The binder covers a surface with two textures: an extended strand whose backbone is open to hydrogen bonds, and a neighbouring helical face of acidic and aromatic side chains. The target is identified only as a non-cytoplasmic protein, possibly one domain of it, and the binder is an antibody Fv.

Target: MNYRDFITDCISGGYNVHISVTEKRVHIISEMTSASYPKKEINLDELQAYVYYMNNFGSQITTEGL

Starting design: VH: QVQLKESGPGLVAPSQSLSITCTVSGFSLTDYNVHWVRQPPGKGLEWLGVITKKFLIVYNSALMSRVSISKDNSKSQVFLKMKSLQTDDTAMYYCARRDVDFLGGEVKDFYWGQGTSVTVSS VL: QAVVTQESALTTSPGETVTLTCRSSTGALTKGYLANWVQEKPDHLFTGLIGGTNKRFPGVPARFSGSLIGDKAALTITGAQTEDEAIYFCALSNYFQMVFGGGTKLTVL

Computed backbone of the complex, before any changes:
């Protein structure tokens, strides 16, 4: 699986994140944090971990409204 | 020996930008995540963000519109930039190295820099 | 927004055992977040003490211990010393994020 497939799964899978892609970077925005990754340096394991922590643990710290 | 040292401008005018450099020694930035934390006078600590060993940057969402973190592994330097400073951005600014197992959660160490004072004043 | 709550101040005496506590309003400690303890001494000298809720970092004196007591993380100093007078911050963390408490000022008289 490459990061583009992972990003597509995030969009279609109902994860609690917003994804924005620019020419050089991928941005992932959650309720308590935002993440930014240069496309040429993407490590899929770190990207997956970020989504995991923000969906399973970050949302439990997050309250109504950012 | 593991060391982190922050270097910043000291005094900054309101509405201007802040740049702080964290210079590390005794370890490689390819092996460790580096965090930025600040402490306003007489107050507690606020986490600003982290840059990982693999260039993932994670920001505190409350500050993400104003904060930028980057690094240069070859220079052993991590950079914090903040724009649109106001007087309540006056604080000690720290970089810190925290060694945590990926998904395992074991924390092995937590080294702090000495901090650099930033005063935002006219 | 999650709040990490600590006692604002505690007083102890040399040789006594004292326990500082740390709680999240959302119960994050029961949901996979881990507690870390950091000591602040004058002038702005920060030293990590405990991570992973109960693991002492290298070089930290054995009188410091960390534990989980119900929904709270605890830092216990067994046989407090005058040099332990400091501010102690709890941080709840995962691999990426940290959320700090307000800190506990410990006085040793």
């Amino acid at each position: 699986m490459n990061y583009r497939d992972f990003i597509t799964d995030c969009i279609s899978g109902g994860y609690n994140v917003h994804i924005s892609v620019t020419e050089k970077r991928v941005h992932i925005i959650s309720e308590m944090t935002s993440a930014s990754y240069p496309k040429k340096e993407i490590n899929l394991d770190e990207l997956q971990a970020y989504v995991y922590y923000m969906n399973n643990f970050g949302s439990q710290i997050t309250t109504e409204g950012l | 020996q593991v060391q982190l040292k922050e270097s910043g401008p000291g005094l900054v005018a309101p509405s201007q930008s802040l740049s702080i450099t964290c210079t590390v020694s005794g370890f490689s930035l390819t092996d460790y995540n580096v965090h930025w934390v600040r402490q306003p006078p007489g107050k507690g600590l606020e986490w600003l963000g982290v840059i990982t060993k693999k260039f993932l940057i994670v920001y505190n969402s409350a500050l993400m519109s104003r904060v930028s973190i980057s690094k240069d592994n070859s220079k052993s330097q991590v950079f914090l930039k903040m724009k649109s400073l106001q007087t309540d951005d006056t604080a000690m600014y720290y970089c810190a190295r925290r060694d945590v197992d990926f998904l395992g959660g074991e924390v092995k160490d937590f080294y702090w820099g000495q901090g650099t004072s930033v005063t935002v004043s006219s | 927004q999650a709040v990490v709550t600590q006692e604002s101040a505690l007083t102890t005496s040399p040789g006594e055992t004292v326990t500082l506590t740390c709680r999240s309003s959302t119960g994050a400690l029961t949901k996979g977040y881990l507690a870390n303890w950091v000591q602040e001494k004058p002038d702005h000298l920060f030293t990590g003490l405990i991570g992973g809720t109960n693991k002492r970092f290298p070089g930290v004196p054995a009188r410091f211990s960390g534990s989980l007591i119900g929904d709270k993380a605890a830092l216990t100093i067994t046989g407090a010393q005058t040099e332990d007078e400091a501010i102690y911050f709890c941080a709840l963390s995962n691999y990426f994020q940290m959320v700090f408490g307000g800190g506990t000022k410990l006085t040793v008289l």

All structures and binding changes here come from a computer's assessment of predicted interfaces, with nothing measured. Residues are numbered sequentially along each chain, and binder residues are marked VH or VL.

Initially, CDR-H2 pairs with the target strand at Ser34 and Ser36, CDR-H3 and CDR-L3 meet the helical face, and CDR-L1 reaches the loop around target Phe57. Each round starts from the best design so far, and substitutions carry forward only where stated.

## Round 1: VH 53 and 58

VH Lys53 grazes target Glu46, while VH Val58 rests against target Thr33 and Tyr50. What do VH Lys53Tyr and Val58Ile do together?

Result: The modelled interface deteriorates sharply, and no reliable pose emerges. Added bulk may crowd CDR-H2, but either substitution could be responsible.

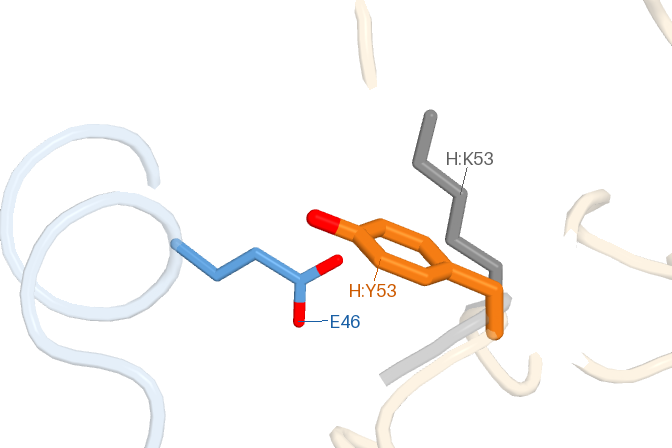
VH Lys53Tyr overlaid on the earlier pose near Glu46, with the old side chain gray, the new one orange and target residues blue. In every panel, a dashed line is a polar contact in that particular model; the discussion ignores those that don't recur across predictions.

## Round 2: VL 32

VL Gly32 only brushes target Phe57. Does adding a small polar side chain, VL Gly32Ser, matter?

Result: It is predicted to be harmless, without clear benefit. The serine forms a backbone hydrogen bond with target Ser59, and VL Asn94 and Gln97 reach target Phe57. VL Tyr33 leaves target Ile61, perhaps offsetting those gains.

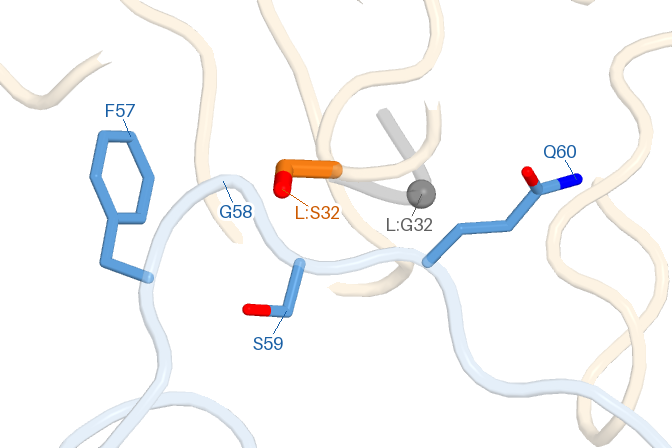
VL Gly32Ser beside target Phe57 through Gln60.

## Round 3: VL 33 and 96

VL Tyr33 contacts target Phe57 and Ile61 and hydrogen-bonds to the Phe57 backbone. VL Phe96 sits against target Ala49, Tyr50 and Tyr53. How do VL Tyr33Phe and Phe96Ile fare?

Result: The pair is predicted to be very harmful, leaving the binder's placement uncertain. Isoleucine, though hydrophobic, may poorly replace a flat ring among tyrosines; its effect is not isolated here.

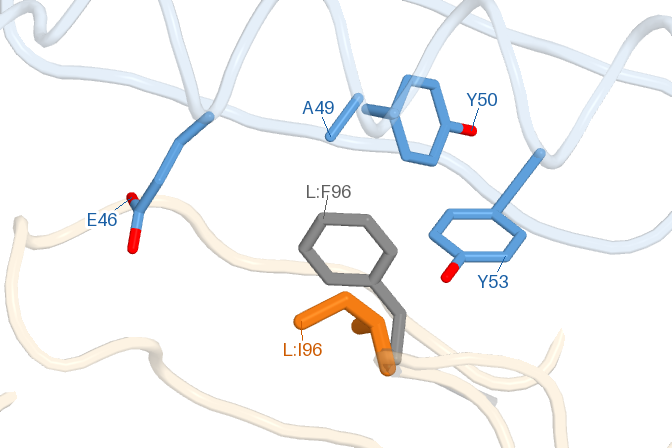
VL Phe96Ile overlaid on the earlier pose, with target Ala49, Tyr50 and Tyr53.

## Round 4: VH 53 and 56

VH Lys53 skims target Glu46, and VH Leu56 lies against target Tyr37 and Glu46. What follows from VH Lys53Arg with Leu56Glu?

Result: The modelled interface deteriorates greatly, with no dependable pose. One plausible cause is repulsion between the new glutamate and target Glu46.

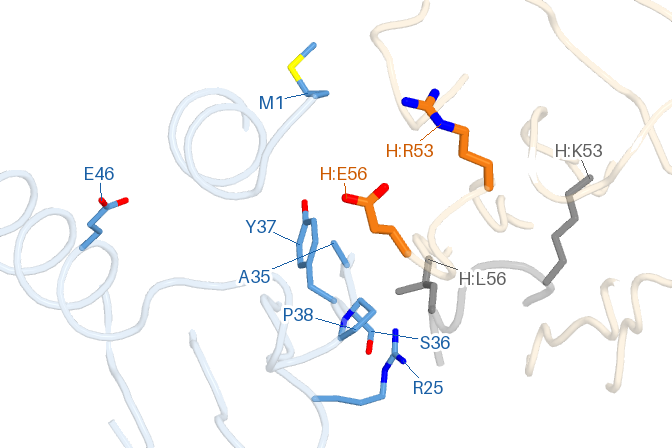
VH Leu56Glu and Lys53Arg with target Arg25, Tyr37 and Glu46.

## Round 5: VL 33

VL Tyr33Pro removes the side chain that meets target Phe57 and Ile61. What happens?

Result: The modelled interface holds about level. Proline makes no lasting contact and VL Gln97 leaves target Thr33, but the pose shifts and VH Leu103 gains a backbone hydrogen bond to target Tyr53. The tyrosine appears dispensable.

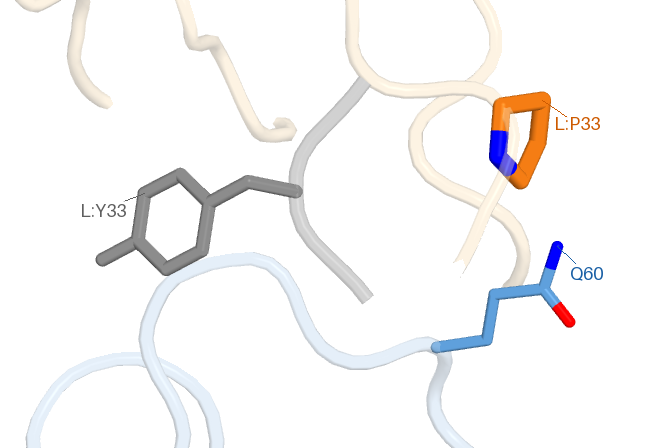
VL Tyr33Pro near target Gln60, with the old binder overlaid on the new pose.

## Round 6: VH 57 and VL 97

VH Ile57 pairs backbones with target Ser36, and VL Gln97 touches target Thr33. What should we expect of VH Ile57Phe with VL Gln97Arg?

Result: Together they are predicted to be harmful. No trustworthy pose shows why, though either larger side chain might disturb the fit along the strand.

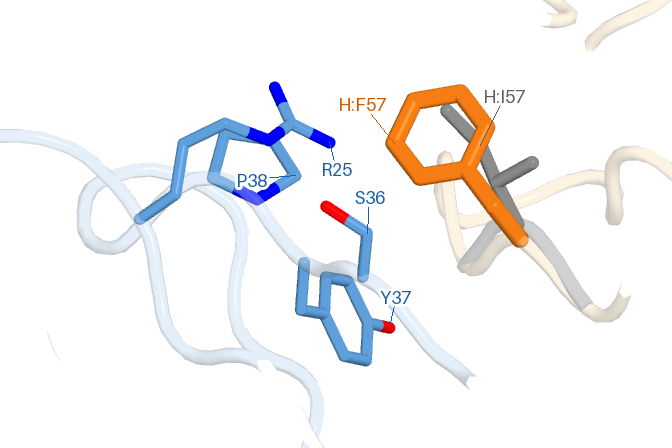
VH Ile57Phe overlaid on the earlier pose, near target Arg25 and Ser36.

## Round 7: VH 56 and VL 97

VH Leu56Asn adds polarity where leucine meets target Tyr37 and Glu46, while VL Gln97Ile removes it at target Thr33. How does that exchange go?

Result: The modelled interface deteriorates severely, and the pose is unresolved. As in round 4, losing leucine's nonpolar contact with target Tyr37 is a suspect, but neither round tests it alone.

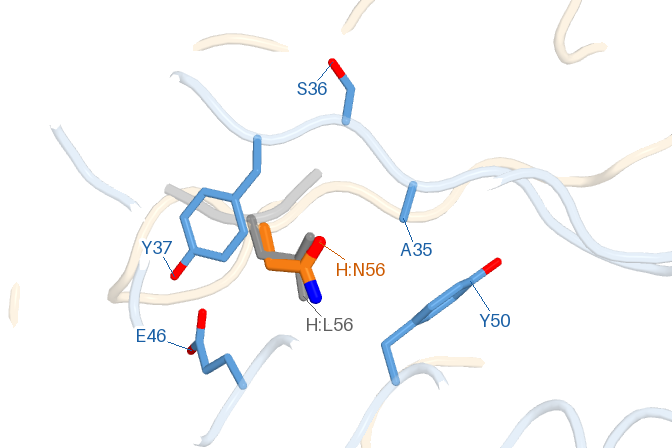
VH Leu56Asn overlaid on the earlier pose, among target Tyr37, Glu46 and Tyr50.

## Round 8: VH 59 and VL 96

VH Tyr59 pairs backbones with target Ser34, and VL Phe96 meets target Ala49, Tyr50 and Tyr53. What about VH Tyr59His with VL Phe96Lys?

Result: This combination is predicted to be very harmful and yields no convincing pose. Burying lysine's charge in an aromatic patch is probably costly, although the histidine may contribute.

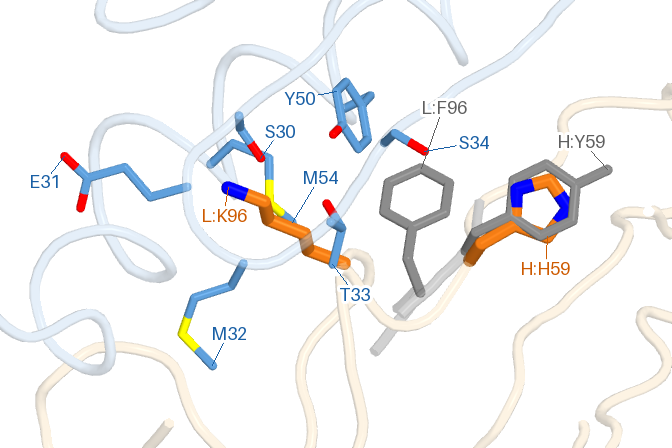
VL Phe96Lys and VH Tyr59His overlaid on the earlier pose, with target Thr33, Ser34 and Tyr50.

## Round 9: VL 31 and 32

VL Lys31 and Gly32 both lightly touch target Phe57. What difference do VL Lys31Arg and Gly32Glu make?

Result: Little; they are predicted to be harmless. The pose moves, neither new residue holds a contact, and VL Tyr33 no longer rests on target Phe57. This edge seems tolerant of charged side chains.

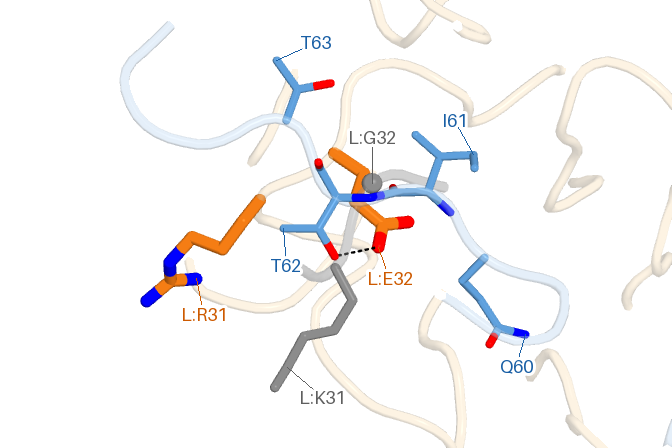
VL Lys31Arg and Gly32Glu near target Gln60 through Thr63, with the old binder overlaid on the new pose.

## Round 10: VL 29

VL Leu29 has no persistent contact with the target. What comes of shortening it with VL Leu29Val?

Result: The modelled interface improves, making this the best design so far. Valine also stays off the target, but the binder repositions. VH Leu103 meets target Ile61, displacing or succeeding VL Tyr33 there; VH Gly104 pairs backbones with the same residue; and VL Gln1 reaches target Met32. The effect is presumably indirect, perhaps through the shape of CDR-L1.

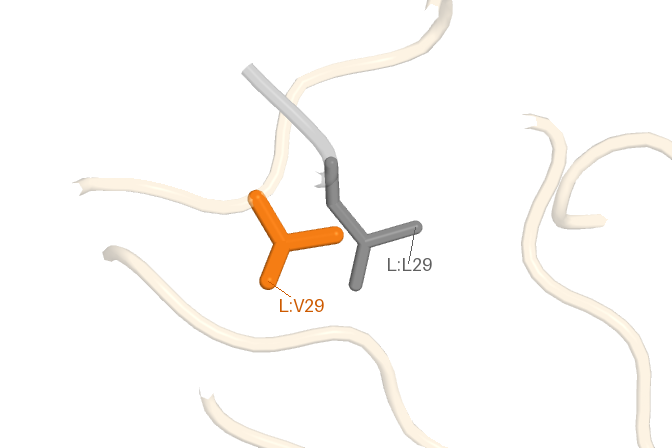
VL Leu29Val, with no target residue near enough to draw.

## Round 11: VH 54 and VL 32

VH Lys54 now leans on target Glu46, and VL Gly32 makes a backbone hydrogen bond to target Gln60. Where do VH Lys54Pro and VL Gly32Ile lead?

Result: The modelled interface deteriorates sharply, without a credible pose. Proline and branched isoleucine both restrict backbone shape, so either loop might be distorted.

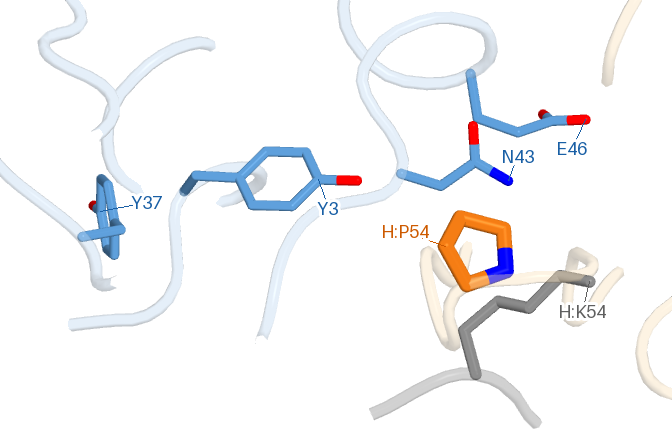
VH Lys54Pro with target Tyr37, Asn43 and Glu46.

## Round 12: VH 55 and 57

VH Phe55 covers target Pro38 and Glu41, beside the backbone bond between VH Ile57 and target Ser36. What is the effect of VH Phe55Val with Ile57Tyr?

Result: They are predicted to be very harmful, and the binder cannot be placed reliably. Aromatic rings sit well against proline, so valine may forfeit useful contact. Alternatively, a ring at VH 57 may fit poorly, consistent with round 6.

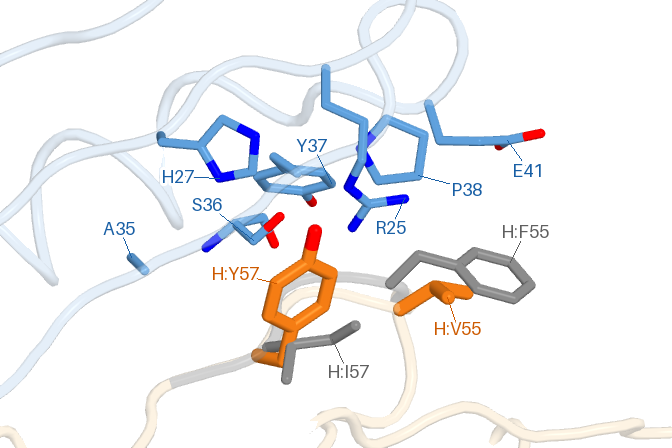
VH Ile57Tyr and Phe55Val overlaid on the earlier pose, with target Ser36, Pro38 and Glu41.

## Round 13: VH 57 and VL 33

VH Ile57 holds target Ser36 through its backbone, while VL Tyr33 now touches target Phe57 and Gly58. How do VH Ile57Glu and VL Tyr33Phe perform?

Result: The modelled interface improves greatly, and both substitutions carry forward. Glutamate keeps the backbone bond, rests against target Ser36 and forms a salt bridge with target Arg25. Phenylalanine stays on target Phe57 and pairs backbones with Gly58. VH Lys54 regains a backbone bond to target Tyr37, while VH Gly104 and VL Leu34 lose contacts with target Ile61 and Gln60, respectively. Charge pairing is an attractive explanation, though neither substitution is tested alone.

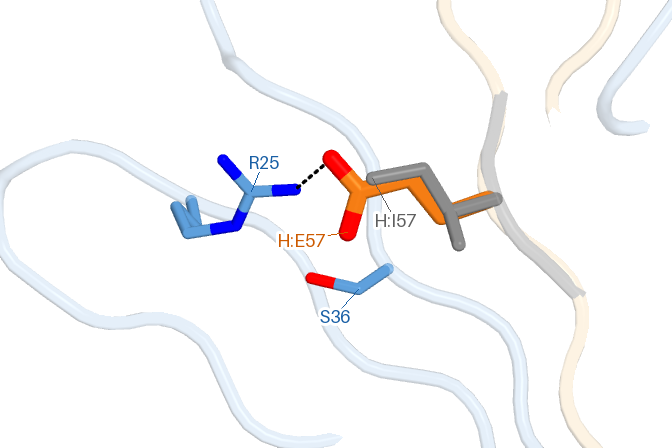
VH Ile57Glu with target Arg25 and Ser36.

## Round 14: VL 94 and 96

VL Asn94 touches target Tyr53 and Phe57, and VL Phe96 still meets target Ala49, Tyr50 and Tyr53. What do VL Asn94Trp and Phe96Leu bring?

Result: The pair is predicted to be very harmful. Tryptophan contacts target Phe57 and Ile61, but leucine finds no stable partner. Although VH Leu56 and VL Tyr95 reach target Tyr50, the new contacts apparently cannot replace a ring seated on the helix.

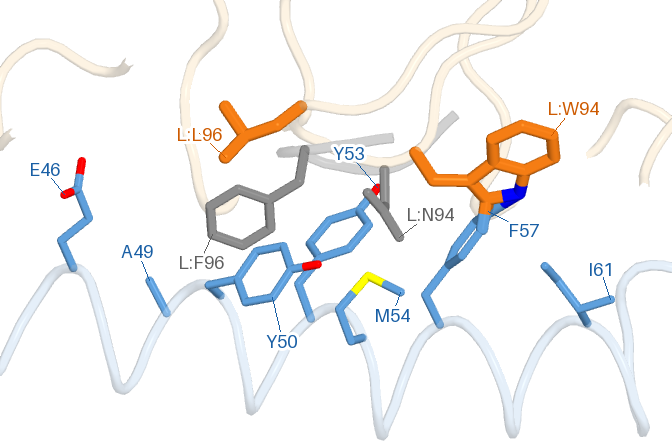
VL Asn94Trp and Phe96Leu with target Tyr50, Tyr53, Phe57 and Ile61.

## Round 15: VH 54 and VL 30

VH Lys54 contacts target Glu46 and makes a backbone bond to target Tyr37; VL Thr30 has no regular target partner. What happens with VH Lys54Ser and VL Thr30Val?

Result: They are predicted to be helpful, and both are kept. Serine hydrogen-bonds to target Tyr37 and Glu46, while valine remains unengaged. VH Phe55 recovers contact with target Pro38, and VH Met64 leaves target Ile29 and Ser34. A short hydroxyl side chain seems suited to this polar spot, but valine could help indirectly.

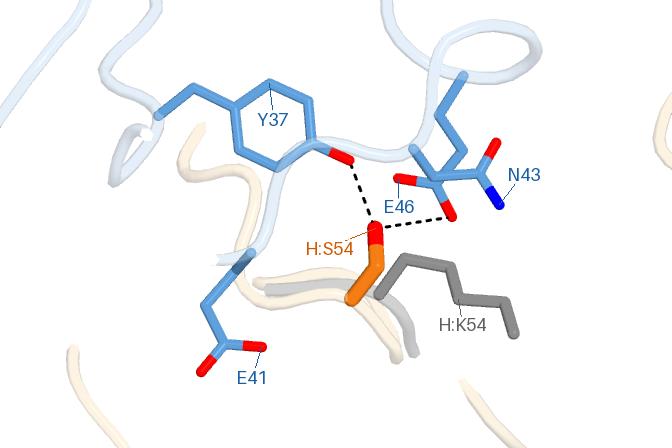
VH Lys54Ser with target Tyr37, Glu41, Asn43 and Glu46.

## Round 16: VH 54 and VL 96

VH Ser54 bonds to target Tyr37 and Glu46, and VL Phe96 lies on target Ala49, Tyr50 and Tyr53. How do VH Ser54Asn and VL Phe96Asp compare?

Result: The modelled interface deteriorates steeply, with no settled pose. Aspartate likely suits the aromatic patch poorly, and asparagine may not reproduce serine's hydrogen bonds.

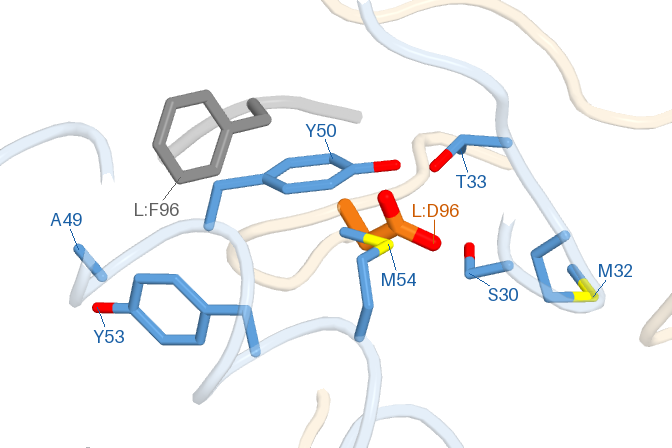
VL Phe96Asp overlaid on the earlier pose, with target Ala49, Tyr50 and Tyr53.

## What the target wants

The best design overall carries VH Lys54Ser and Ile57Glu with VL Leu29Val, Thr30Val and Tyr33Phe. Its interface is confidently modelled and predicted to be far better than the starting one.

Final design: VH: QVQLKESGPGLVAPSQSLSITCTVSGFSLTDYNVHWVRQPPGKGLEWLGVITKSFLEVYNSALMSRVSISKDNSKSQVFLKMKSLQTDDTAMYYCARRDVDFLGGEVKDFYWGQGTSVTVSS VL: QAVVTQESALTTSPGETVTLTCRSSTGAVVKGFLANWVQEKPDHLFTGLIGGTNKRFPGVPARFSGSLIGDKAALTITGAQTEDEAIYFCALSNYFQMVFGGGTKLTVL

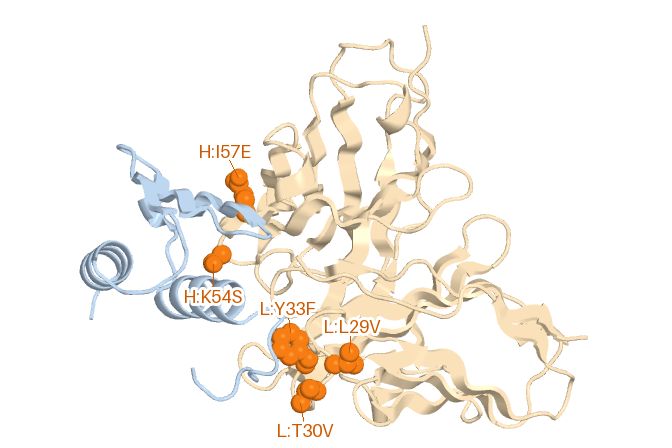
The final complex, with the target pale blue, the binder pale orange and substituted side chains as orange spheres.

Along the strand, the predictions favor backbone pairing from VH 57 and 59 to target Ser36 and Ser34, with glutamate at VH 57 facing target Arg25. They favor small hydroxyl side chains at VH 52 and 54 for target Glu46, a ring at VH 55 over target Pro38, and leucine at VH 56 against target Tyr37.

On the helix, they favor aromatic coverage from VH Phe102, VL Tyr95 and especially VL Phe96. Every variant replacing VL Phe96 fares far worse, though each carries a second substitution. CDR-L1 is more forgiving, and valine at VL 29 helps without direct contact.

With the same caution about paired substitutions, the predictions argue against aliphatic or charged residues at VL 96, polar ones at VH 56, rings at VH 57, proline at VH 54 and bulkier replacements for VH Lys53.